# A minibinder at the surface of the UPF0225 protein J0A66_04665

Our starting design was a 78-residue minibinder that laid three helices and a loop against its target, the UPF0225 protein J0A66_04665 from Alteromonadaceae.

The target sequence: MQAICPCGSGHAYADCCEPLLSGQMPAATAESLMRSRYSAYVYGNYDYILATYSDEKARALTVGELREAGEDTQWLGLEVEESLEQGHRGEVRFCAYYRSGGQLYKLHEHSRFVLQDNQWRYVEGELLKDTGPVKWPRNDPCLCGSGLKFKLCCGR

The starting binder: QSLTFKEMKEKYRELLKEVKKEVLEKGKDLNKYEFAKEVIKKMLEIPELRIMITLTMLVLHKFIREFYKEYKEERKKR

Here is the predicted structure of the unmutated complex.
Amino acid sequence: MQAICPCGSGHAYADCCEPLLSGQMPAATAESLMRSRYSAYVYGNYDYILATYSDEKARALTVGELREAGEDTQWLGLEVEESLEQGHRGEVRFCAYYRSGGQLYKLHEHSRFVLQDNQWRYVEGELLKDTGPVKWPRNDPCLCGSGLKFKLCCGR
Amino acid sequence: QSLTFKEMKEKYRELLKEVKKEVLEKGKDLNKYEFAKEVIKKMLEIPELRIMITLTMLVLHKFIREFYKEYKEERKKR
């Protein structure tokens, strides 16, 4: 059995984000790009993160800065709420959950994407008001989608 | 106009200094969760900081940890 993709799609990694992260094929949609970028953060693939920013945004960043930002983060789950494409523009609204410094956080973002050279690129996002530290009920299904209670999974 | 990574970090430091000062002046005793919540609430009220990439949010929480330690140390002196 192949590992389930961390992006929360429910598909095997080999059939979901792996071909994108390996450079075998470009993301077909803004949502698939967003999911692939989440997987890249999970695996610490900051070259992919930089390569998939829009050209303007990539010029303002370095791989070292991206690595610095991401190195103390344990990604726990991703839920894509909505995605939409119109011409050369794409939008995705999602919740990502992570732990840092022993504290559980929710990142709730409305992200914008553009097509550049027939490839989807991430431009920027706007954080929604419920972004920040969160508490997850111990007996609720885990936020990672495992089907286990939180206390027996990510909350352990 | 987009902030650079360096400019974003400087804005976060300014924000955290302001939040720390405000919390200390009010005499509140916040735990780590409550302090982080106050900082992020204030960050979301600032227009140029509301348009954020995932990267910038991750950097903010590192500054929250640093300033929370400083806040608790300064609170002990009071």

Binder helix 3 ran past target residues A69, W75 and Y98. The loop before it made backbone hydrogen bonds with the target strand carrying G125 and L127. On the flanks, helix 2 lay against target Y105 and P133, and helix 1 met target L61 and E65.

All structures and binding changes here came from a model's predictions for each variant, and none was measured. Each binder mutant was made from, and compared with, the best design so far, which I'll call the parent.

## Helix 3, the N-terminus and helix 2

We began with R65->S, and predicted binding was greatly reduced. In helix 3, the arginine had formed a salt bridge with target D72, hydrogen-bonded to target S100 and rested against target G101. The serine mutant could not be placed reliably, so we could not see which interactions survived.

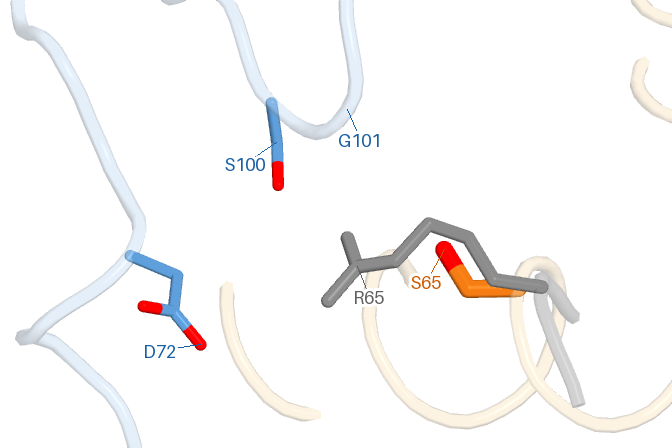
R65->S is laid onto the parent's pose, with the old side chain gray, the new one orange, and target D72, S100 and G101 blue. The close-ups each come from a single predicted structure, whose polar contacts are dashed; the description keeps to bonds found in a majority of the models.

With S2->Y, the modelled interaction got weaker. Near the binder's N-terminus, a hydrogen bond to target K57 gave way to packing against target E56. The ring was perhaps a poor exchange for a small polar group beside these charged residues.

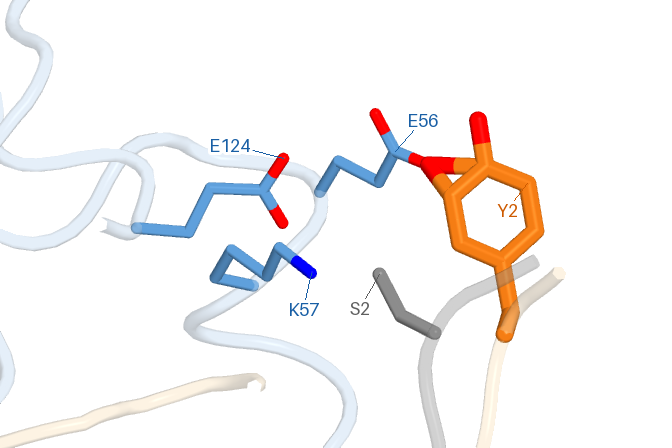
S2->Y is shown near target E56, K57 and E124.

The double mutant L44->F + M57->Y was predicted to bind better, and it became the parent. In helix 2, F44 kept the leucine's contacts with target L127 and K129 and added L128 and T131. In helix 3, Y57 met target L107, L127 and T131, as methionine had. An aromatic ring may have filled this patch more snugly, but the pair did not tell us which mutation helped.

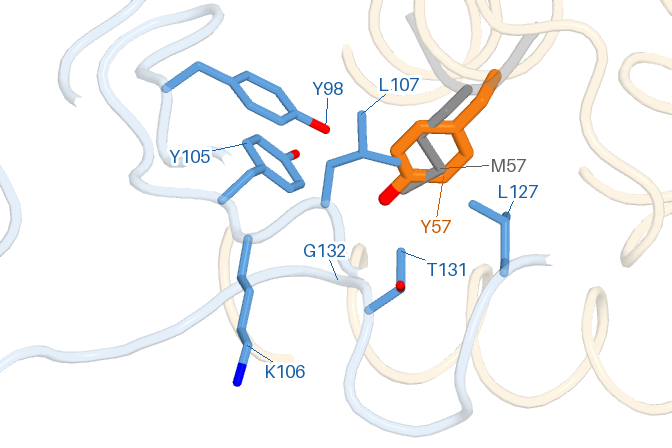
M57->Y is shown among target residues including L107, L127 and T131.

I40->V left predicted binding essentially unchanged, and the parent stayed. The shorter helix 2 side chain still touched target G132 and also reached P133, so either branched hydrophobic residue seemed adequate.

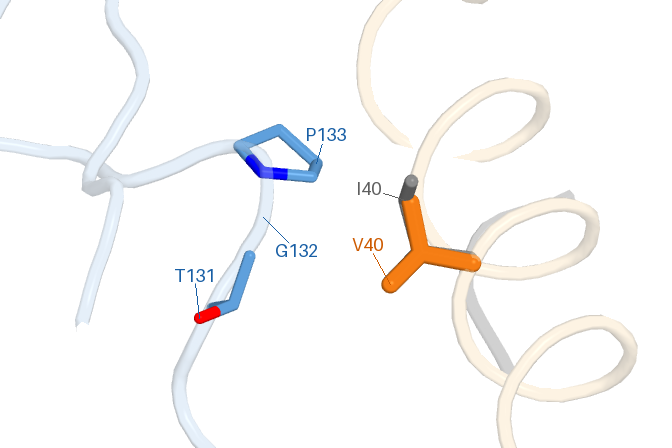
I40->V is shown beside target T131, G132 and P133.

## The binding face of helix 3

Next came R65->E, and predicted affinity held about level. Glutamate gave up the salt bridge to target D72 and only grazed S100 and G101. So that bridge was apparently dispensable, at least in this parent. Arginine and glutamate are both longer than serine and more favorable in a helix, which might matter, but the contacts did not explain the contrast. R65 stayed.

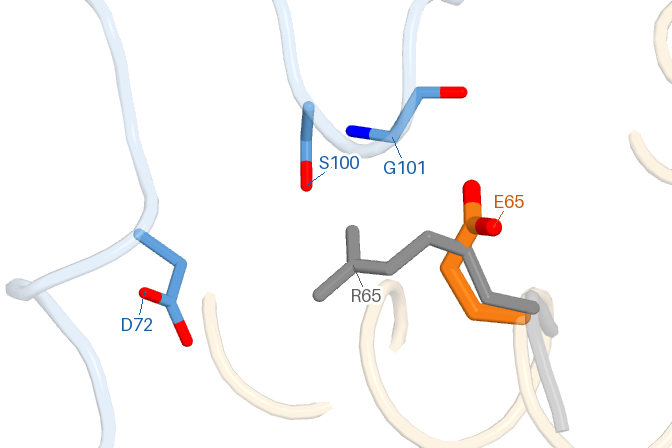
R65->E is shown with target D72, S100 and G101.

L58->R was predicted to destabilize the complex. Leucine had nestled against target A69, W75 and Y98. Arginine kept both aromatic neighbors and hydrogen-bonded to target T73, but lost A69. One hydrogen bond probably could not pay for putting a charge into a largely hydrophobic pocket.

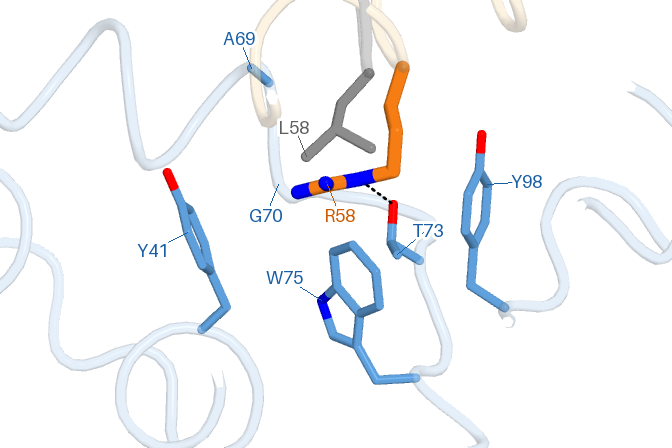
L58->R is shown among target residues including A69, T73, W75 and Y98.

With H61->S, predicted affinity decreased sharply. Histidine had sat against target Y98, S100 and Y105, with a hydrogen bond to Y98. The model found no dependable arrangement for the mutant. Serine was plausibly too short to replace a ring that offered both packing and a polar partner.

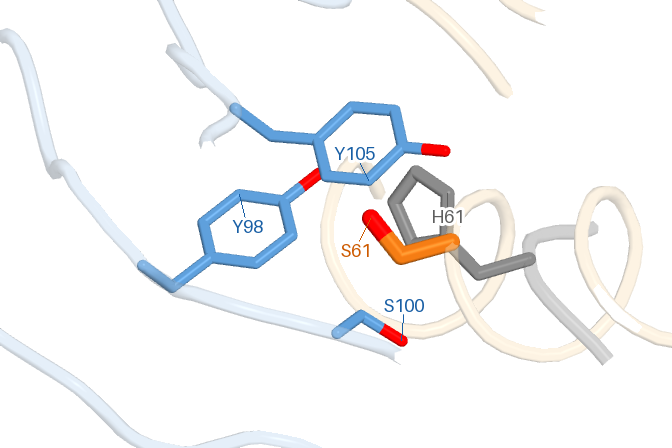
H61->S is laid onto the parent's pose beside target Y98, S100 and Y105.

## The strand-pairing loop and the helix after it

M52->S made the modelled interaction stronger and was carried forward. Like methionine, serine paired its backbone with target G125 and touched L127, but its backbone also hydrogen-bonded to target Y122. Next door, the backbone of binder I53 gained a hydrogen bond to target Y53. Notice that both new bonds came from the binder's main chain: the smaller side chain may have let the loop settle more closely in this parent.

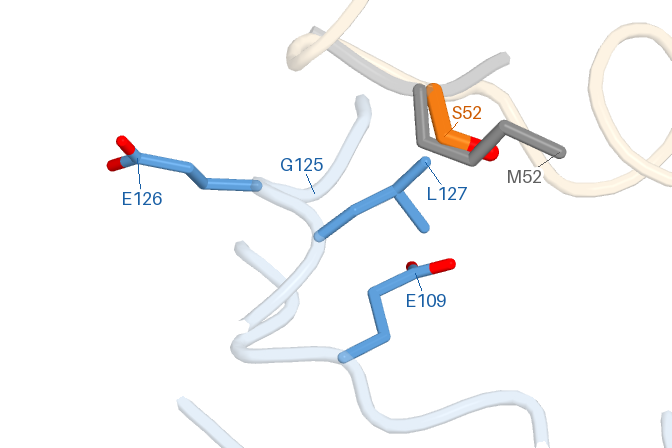
M52->S is shown with target E109, G125, E126 and L127.

After I64->A, predicted binding was much the same. This helix 3 isoleucine had only brushed target Y105, and alanine had no consistent partner, so there was presumably little to lose. The mutation was not kept.

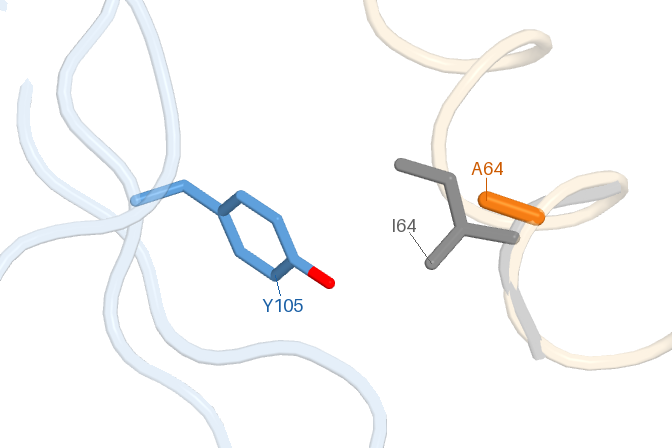
I64->A is shown beside target Y105.

The L58->Y mutant was predicted to bind worse. Tyrosine retained target Y41, A69 and W75 but traded Y98 for L107, while binder I53 lost touch with target K57, L61 and E124. Together with the arginine result, this suggested a pocket better suited to leucine than to larger, more polar side chains.

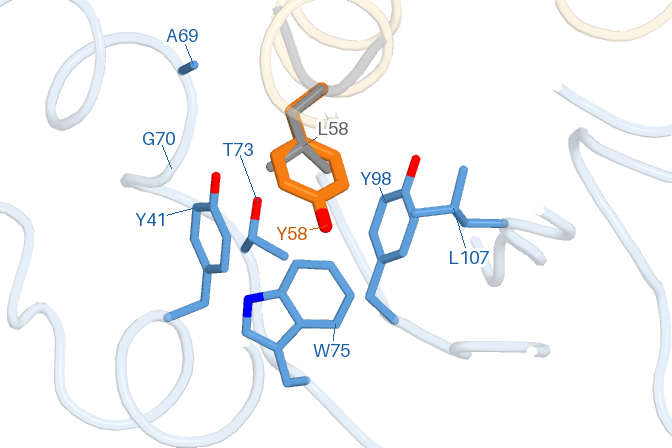
L58->Y is shown among target residues including Y41, A69, W75, Y98 and L107.

L49->P reduced predicted binding. The loop leucine had only skimmed target L127, and proline made no lasting contact. However, neighboring binder R50 lost its backbone hydrogen bond with target L127. Proline restricts the main chain, so it may have disturbed the strand pairing from just outside the interface.

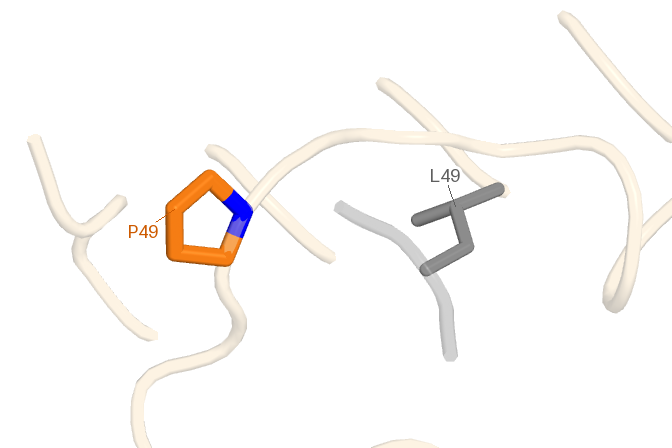
L49->P is shown with the parent laid onto the mutant's pose and no target residue close enough to draw.

## Helix 2 and the loop

For Y33->K + I51->K, the modelled interaction was about as strong as before. In helix 2, K33 kept target Q103 and P133 but let go of V134 and K135. In the loop, isoleucine's packing against target E124 and E126 dwindled to glancing contact. Those contacts seemed to contribute little, unless the mutations offset each other. The parent was retained.

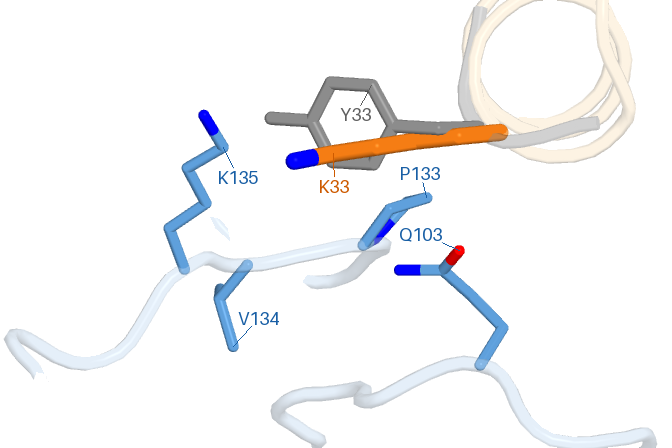
Y33->K is shown with target Q103, P133, V134 and K135.

S52->L + R65->K was predicted to destabilize the complex severely. In the parent, S52 had hydrogen-bonded to target Y122 and G125, and R65 had engaged target D72 and S100. The mutant gave no trustworthy structure to compare. Leucine might have crowded the loop, or lysine might have substituted poorly for arginine, but we could not separate the two.

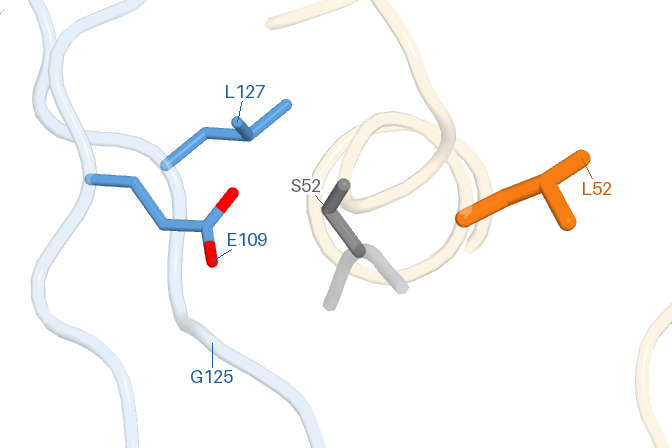
S52->L is laid onto the parent's pose near target E109, G125 and L127.

F44->L restored the starting residue, and predicted affinity increased, giving us a new parent. Leucine kept target L127 and K129 while giving up L128 and T131, and binder A36 and I40 both gained contact with target Y105. Less bulk may have let helix 2 sit better as a whole. This also pointed to Y57 as the useful half of the earlier pair, although position 52 had changed in between.

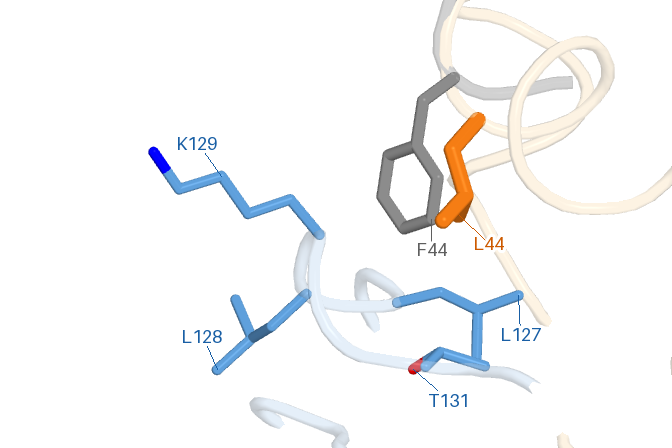
F44->L is shown with target L127, L128, K129 and T131.

## Where the loop meets helix 3

With S52->M + V59->A, the modelled interaction got much weaker. Methionine kept the pairing with target G125 but lost the backbone hydrogen bond to target Y122. In helix 3, valine had leaned on target E68 and A69, whereas alanine scarcely reached A69. Either loss, or both, could have contributed.

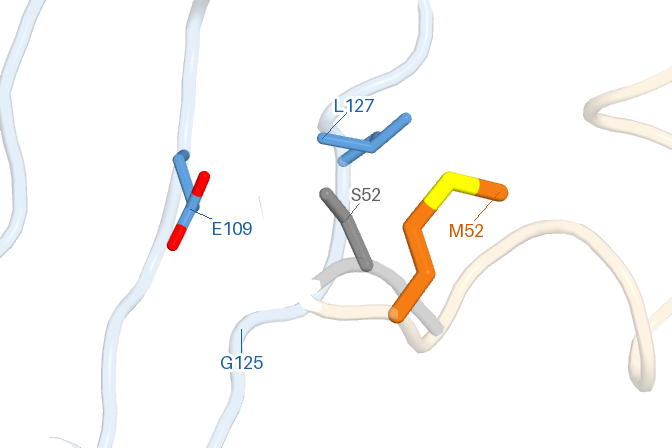
S52->M is shown near target E109, G125 and L127.

Y57->R decreased predicted affinity. Tyrosine had lain against target L107 and L127, while arginine kept L127, lost L107 and formed a salt bridge with target E109. Binder M43 and S52 also came away from target L127. Covering these leucines was apparently worth more than a new charge pair.

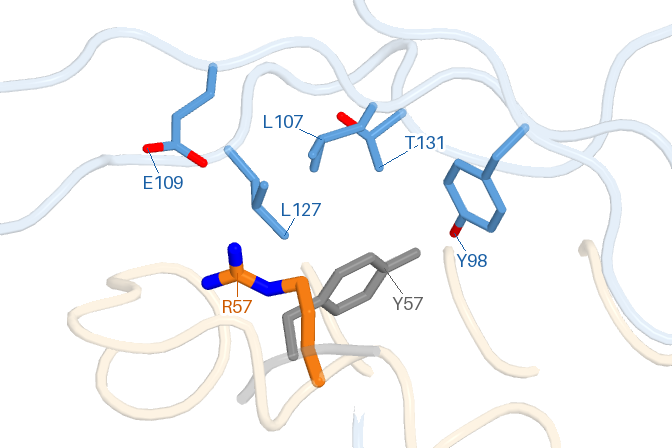
Y57->R is shown among target residues including L107, E109 and L127.

L55->D made no appreciable difference to predicted binding and was not kept. At the start of helix 3, leucine had touched target Y41, Y46 and L66. Aspartate kept target Y41 and L66 and hydrogen-bonded to target Y41 and Y53. Tyrosines offer both a ring and a hydroxyl, so polar bonds may have made up for lost hydrophobic contact.

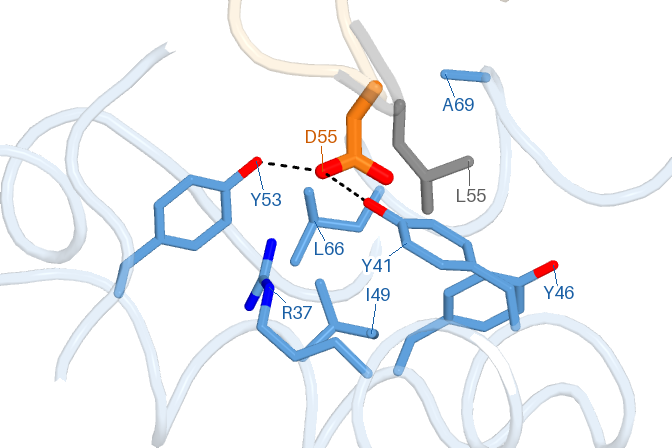
L55->D is shown among target residues including Y41, Y46, Y53 and L66.

The S52->M + L55->A mutant was predicted to bind about as well as the parent, which stayed. Methionine again lost the backbone bond to target Y122, and alanine made only faint contact with target Y41, Y53, L66 and A69. Binder I53 gained packing against target L61 and Y122, possibly compensating. The cost of methionine therefore seemed to depend on its neighbors, which cast suspicion on V59->A in the earlier pair without isolating it.

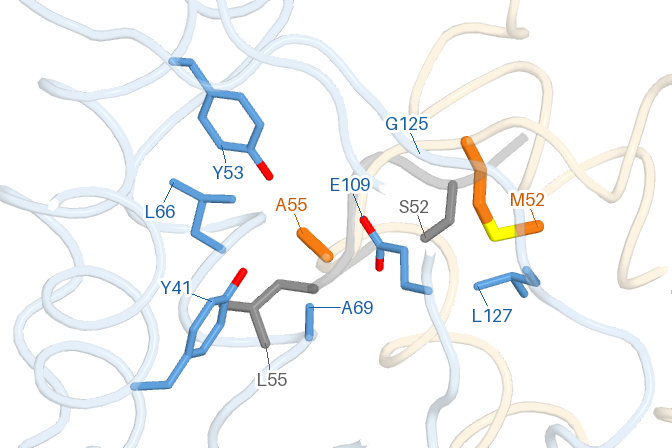
S52->M + L55->A is shown with target residues including Y41, Y53, L66, G125 and L127.

## The interface as a whole

The best design overall was the parent left by F44->L: QSLTFKEMKEKYRELLKEVKKEVLEKGKDLNKYEFAKEVIKKMLEIPELRISITLTYLVLHKFIREFYKEYKEERKKR

It differed from the start only by M52->S + M57->Y, since position 44 had returned to leucine, and it was predicted to bind far better, with a confidently modelled interface.

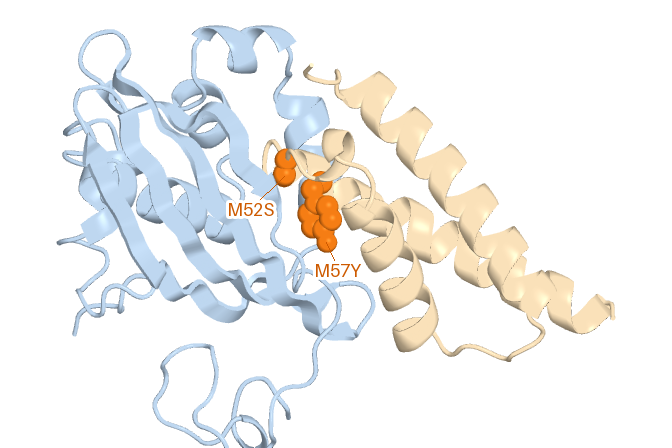
The whole final complex is shown with the target pale blue, the binder pale orange, and the side chains that differ from the start as orange spheres.

So what did this target want from a binder? The predictions favored a loop whose backbone, at R50 and S52, paired with target L127 and G125. Small serine was preferred at binder position 52, though its advantage depended on context, and proline at 49 was disfavored.

Along binder helix 3, they favored aromatic Y57 over target L107 and L127, aliphatic L58 against target W75 and Y98, and the polar ring of H61 beside target Y98 and Y105. Binder V59 was probably worth keeping against target A69. Binder position 65 accepted arginine or glutamate, and 55 accepted leucine or aspartate. On the binder's flanks, leucine was preferred to phenylalanine at 44, and serine to tyrosine at 2, while 33, 40, 51 and 64 tolerated the changes tried.

The predictions argued against serine at binder positions 61 and 65, arginine at 57 and 58, and extra bulk at 44 and 58. They gave no reward for a new hydrogen bond or salt bridge that came at the expense of packing at 57 and 58 or of the loop's backbone pairing.